Side-chain replacements in a minibinder against a putative bacterial acetyltransferase

The target is a putative acetyltransferase from bacteria, possibly just one domain of it, and the site lies around its N-terminal strand.

Target sequence: MVIHIIKHAEGAPGLRLLGLGPGLLPSDGLKKLQNLFNRNAFWAKDRDLKSIRKMLANSSGVISIWKNKEIIGFGRVTTDCSYRAVIWDVIVEKQYQGSGIGKLVIAEILKMKKLRQICKIYVMTTNQKDFYLQMGFKLEENQYLMIKE

Starting binder, 93 residues: SKVVLVEVEDKANITVIIEVEDNKVTVTLPSGSRISVEFLSDGRARVEAKVAPKLRRTYRRILAEGEEVEIETPNRKVTVKVKKRGVRIRISK

All structures and binding effects here are computed predictions, and none has been measured. In the starting model, the binder's second strand pairs with the target's N-terminal strand, with binder Val16, Ile18 and Val20 making backbone hydrogen bonds to target Ile5, Lys7 and Ala9. Each mutant is compared with the reference, meaning the best design up to that point.

1. For p.Glu21Arg, we'd expect weaker binding than the reference's. Binder Glu21, in a loop, only grazes target Ala9, whereas arginine rests against it. However, the binder shifts, losing the backbone hydrogen bond from its Ile14 to target His4 and the contact of its Asp22 with target Glu10. Those losses probably outweigh the local gain.

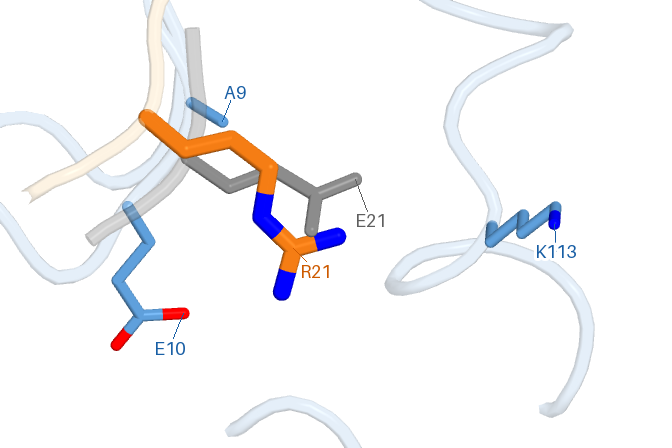
Binder p.Glu21Arg near target Ala9, Glu10 and Lys113, with the old side chain gray, the new one orange and target residues blue. Dashes in these pictures mark polar contacts in a single prediction; the text goes by what most predictions agree on, which may be fewer bonds.

2. Assessed for target binding, p.Thr15Gln is predicted to bind far less strongly than the reference. Binder Thr15, a loop residue, lies against target Ile3 and hydrogen-bonds to its backbone. The mutant cannot be placed reliably on the target. Glutamine can also hydrogen-bond, but its polar group may reach too far for this spot.

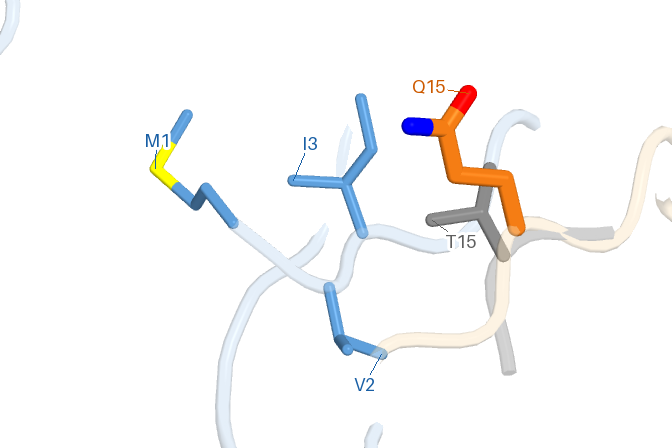
Binder p.Thr15Gln laid onto the reference's pose, beside target Met1, Val2 and Ile3.

3. The computed verdict on p.Val8Met is a badly impaired binder. Val8, in the binder's first strand, has no consistent target contact, yet methionine leaves the docking uncertain. The contacts don't explain this, although β-branched valine generally suits a strand better.

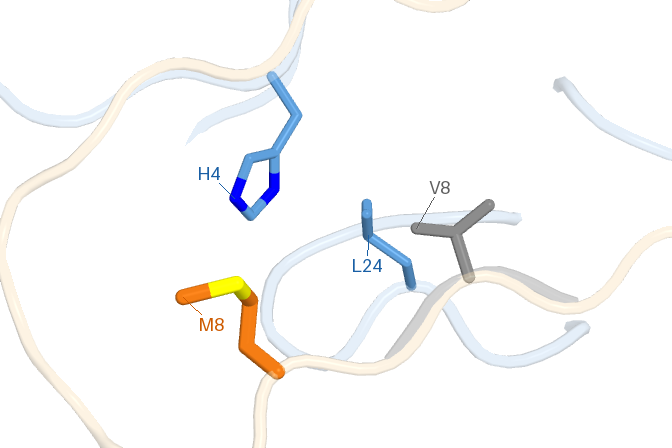
Binder p.Val8Met laid onto the reference's pose, with target His4 and Leu24.

4. With p.Glu7Phe, we'd expect binding to be much weaker. Binder Glu7, also in the first strand, just brushes target Leu24 and Pro26. An aromatic ring might seem a good match for those nonpolar neighbors, but no dependable binding arrangement emerges. It may be too bulky for this edge.

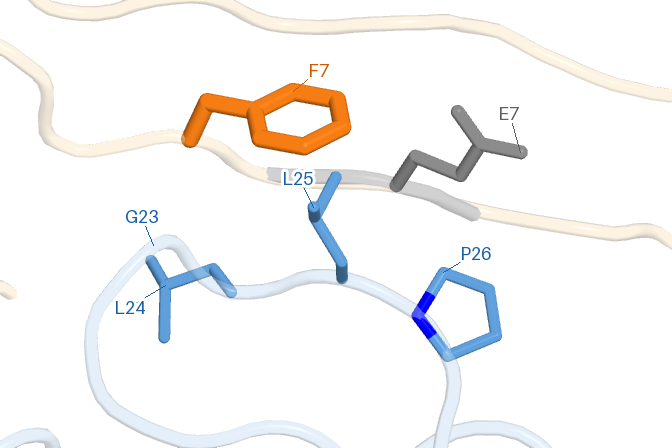
Binder p.Glu7Phe laid onto the reference's pose, alongside target Gly23, Leu24, Leu25 and Pro26.

5. p.Ile14Met is modelled as binding far less strongly than the reference. Binder Ile14 hydrogen-bonds through its loop backbone to target His4. With methionine the binder moves, that bond goes, and the residue only skims target Val2, Ile3 and His4. Branched isoleucine may hold the loop's shape better than flexible methionine does.

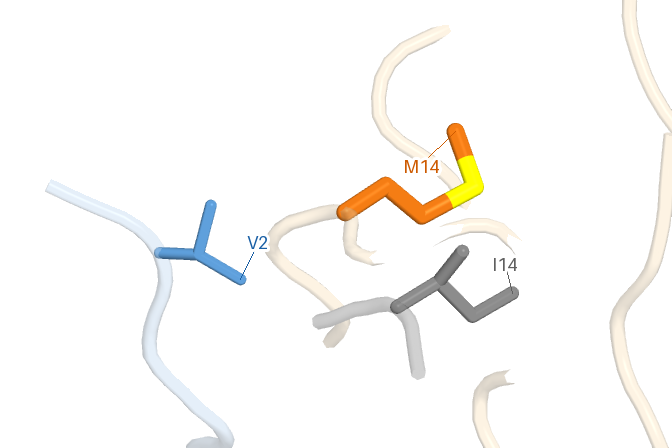
Binder p.Ile14Met next to target Val2.

6. For p.Ile18Pro, the predicted verdict is severe impairment. Binder Ile18 sits in the middle of the strand pairing, with backbone hydrogen bonds to target Ile5 and Lys7 and its side chain against target Ile6. The mutant finds no convincing position on the target. Proline lacks an amide hydrogen and distorts strands, so it probably breaks the pairing.

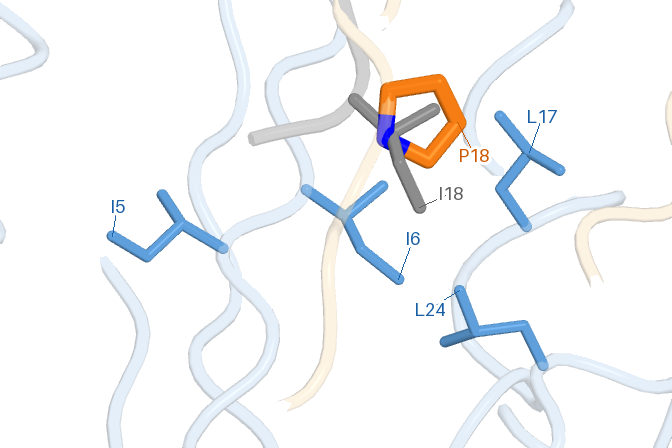
Binder p.Ile18Pro laid onto the reference's pose, among target Ile5, Ile6, Leu17 and Leu24.

7. For p.Asp22Tyr, we'd expect much stronger binding, and this mutant becomes the reference. Both residues contact target Glu10 from the loop following the binder's second strand. The likely benefit is chemical: aspartate puts a negative charge beside another, while tyrosine removes that repulsion and offers a broad ring to lean on.

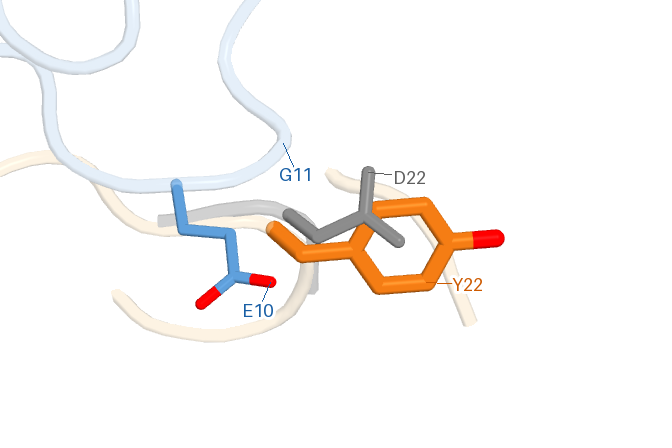
Binder p.Asp22Tyr beside target Glu10 and Gly11.

8. p.Leu5Pro is predicted to bind far more strongly than the reference, and is carried forward together with Tyr22. Neither leucine nor proline at this binder loop position holds a contact with the target. Instead the binder repositions, and its Val3 settles against Pro13, Gly14 and Leu18 on a target helix. Backbone hydrogen bonds from binder Val8 to target Gly19 and from binder Ile14 to target His4 are given up. Proline plausibly acts indirectly, restricting the backbone so that Val3 meets this nonpolar patch.

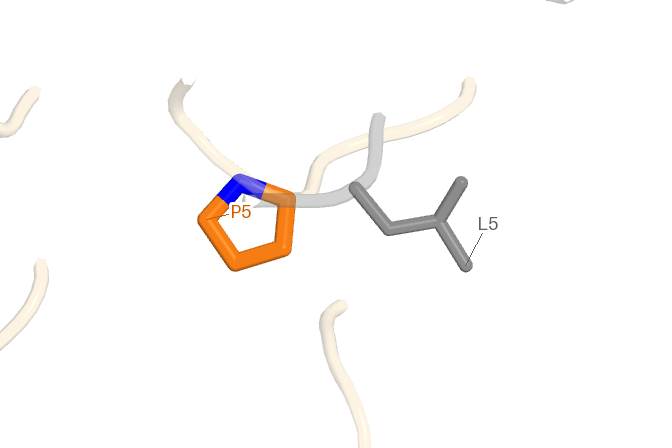
Binder p.Leu5Pro, with the old binder laid onto the new pose and no target residue near enough to draw.

9. The computed verdict on p.Glu19Tyr is a greatly impaired binder. Binder Glu19, in the second strand, lies against target Lys7, as does the tyrosine. Binder Tyr22 gains a hydrogen bond to the backbone of target Glu10 and contact with target Pro13, while binder Val3 leaves target Gly14. Losing a negative charge beside the lysine is a reasonable explanation.

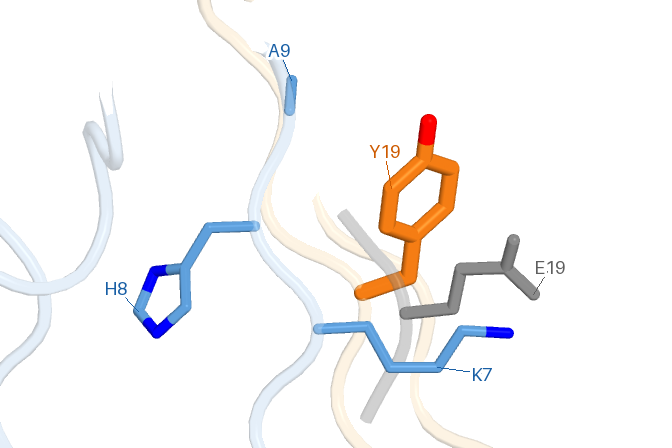
Binder p.Glu19Tyr with target Lys7, His8 and Ala9.

10. With p.Thr15Ile, we'd expect much weaker binding. In the current reference, binder Thr15 hydrogen-bonds to the backbone of target Met1 and Ile3. Isoleucine keeps the branching and the nonpolar contact with Ile3, but has no hydroxyl and loses the bonds, which probably accounts for the drop. Binder Tyr22 and Val3 change contacts as in mutant 9.

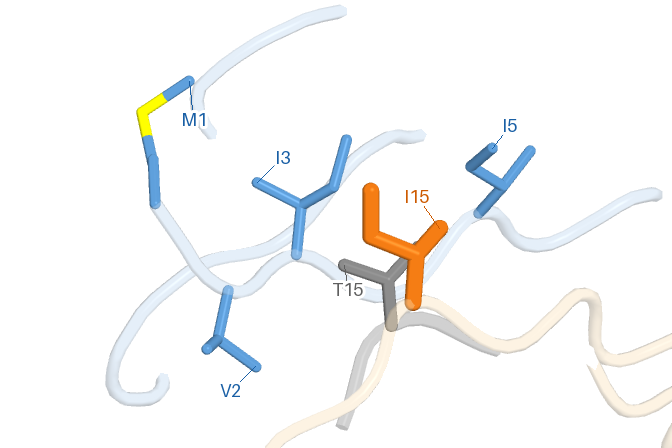
Binder p.Thr15Ile near target Met1, Val2, Ile3 and Ile5.

11. p.Asn13Leu is modelled as binding less strongly than the reference. Binder Asn13 nestles against target Val2, whereas leucine hardly reaches it despite being more hydrophobic. Asparagine may better support the shape of this binder loop.

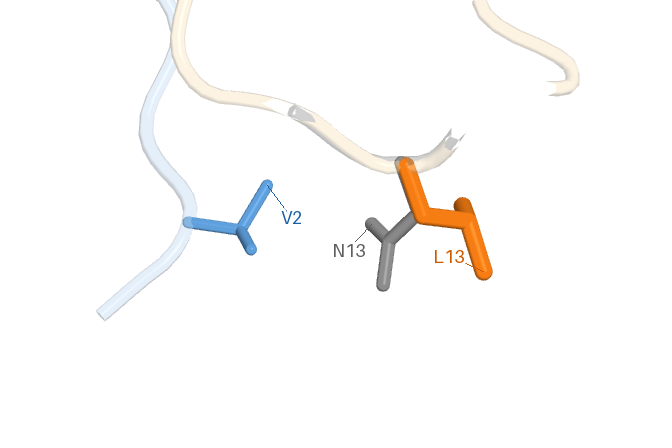
Binder p.Asn13Leu next to target Val2.

12. For p.Ile18Leu, the predicted verdict is an impaired binder. Binder Ile18 now rests on target Leu24. Leucine keeps that contact and the backbone bonds to target Ile5 and Lys7, and it also reaches target Ile6. The contacts therefore don't account for the loss; isoleucine's greater preference for strands might.

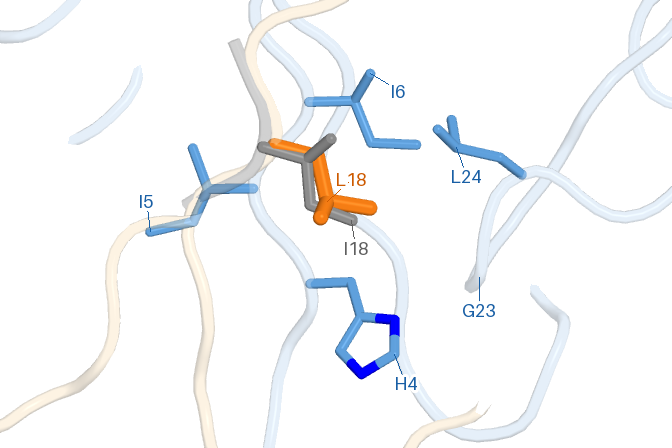
Binder p.Ile18Leu among target His4, Ile5, Ile6, Gly23 and Leu24.

13. For p.Val25Lys, we'd expect weaker binding than the reference's. Val25, in the binder's third strand, sits against target Leu24, which lysine merely grazes. The binder shifts, bringing its Val4 onto target Pro26 and its Ile18 onto target Ile6, but pulling its Val3 away from target Pro13, Gly14 and Leu18. A long, charged side chain seems ill suited to this hydrophobic spot.

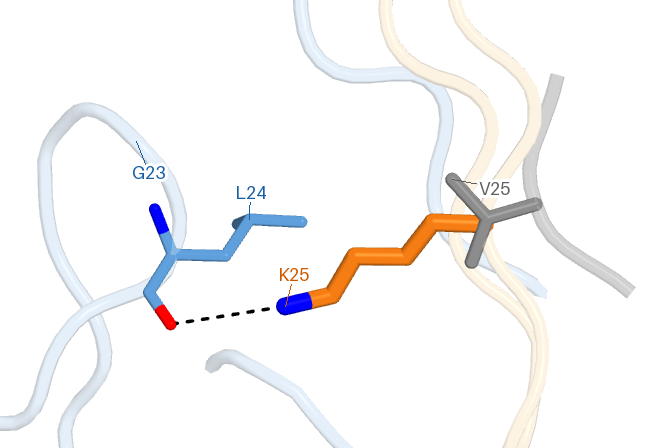
Binder p.Val25Lys beside target Gly23 and Leu24.

14. p.Glu7Met is predicted to bind less strongly than the reference. Binder Glu7 now lies against target Leu25, and methionine does too. The binder moves, with its Tyr22 again engaging target Glu10 and Pro13 and its Val3 losing target Gly14. The local contact offers no explanation, but as with phenylalanine, a more hydrophobic residue here brings no predicted benefit.

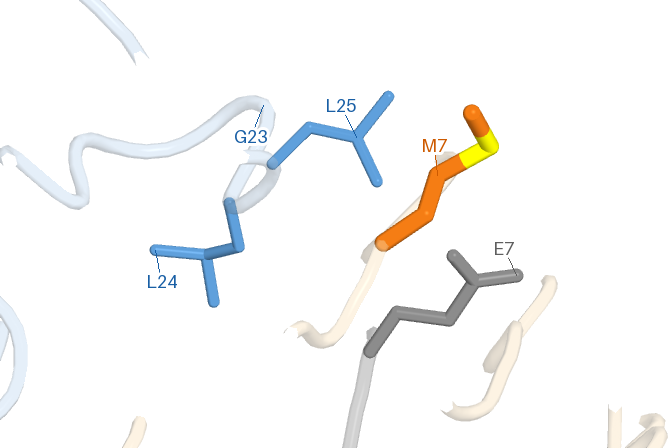
Binder p.Glu7Met alongside target Gly23, Leu24 and Leu25.

15. The computed verdict on p.Thr15Trp is a badly impaired binder. Tryptophan contacts target Ile3 and also Ile5, but lacks the hydrogen bonds that binder Thr15 makes to the backbone of target Met1 and Ile3. Taken with the glutamine and isoleucine mutants, this suggests that the position needs a hydroxyl on a short side chain.

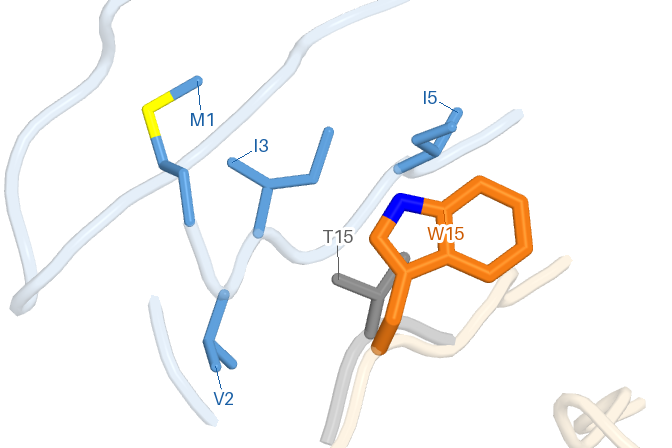
Binder p.Thr15Trp near target Met1, Val2, Ile3 and Ile5.

The best design overall is p.Leu5Pro + p.Asp22Tyr, which has a confidently modelled interface and is predicted to bind far better than the starting binder.

Final sequence: SKVVPVEVEDKANITVIIEVEYNKVTVTLPSGSRISVEFLSDGRARVEAKVAPKLRRTYRRILAEGEEVEIETPNRKVTVKVKKRGVRIRISK

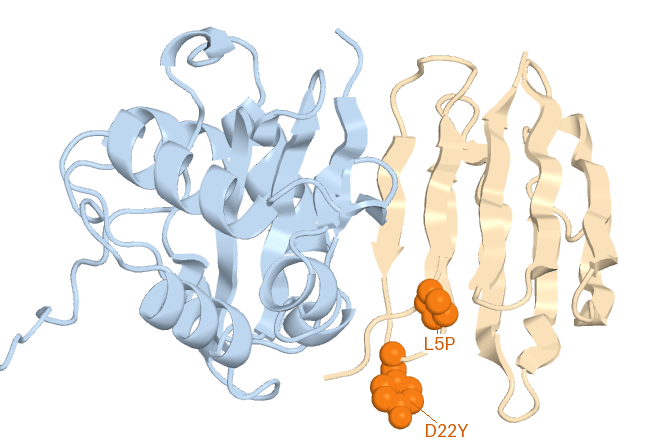
The whole final complex, with the target pale blue, the binder pale orange and the side chains that differ from the start as orange spheres.

For this target, the predictions favor an unbroken strand pairing, with binder Val16, Ile18 and Val20 hydrogen-bonded to the backbone of target Ile3, Ile5, Lys7 and Ala9. Binder Val8 adds a backbone link to target Gly23, and binder Asp10 bonds to target His4. Around that core, they favor branched nonpolar side chains: binder Ile18 and Val25 on target Leu24, and binder Val3 on the helix at target Pro13, Gly14 and Leu18, apparently helped by binder Pro5.

On the binder's polar side, the predictions prefer Thr15 at the target's N-terminal backbone, Asn13 by target Val2, Glu19 beside target Lys7 and Glu7 by target Leu25. Tyrosine is preferred to aspartate at binder position 22, near target Glu10, although that contact is not a steady part of the final interface.

They argue against proline within the paired strand, lysine against target Leu24, arginine at binder position 21, and methionine in place of binder Val8 or Ile14. They also discourage trading a well-placed polar residue for a larger or greasier one, since several mutants add contacts and are still predicted to bind less well.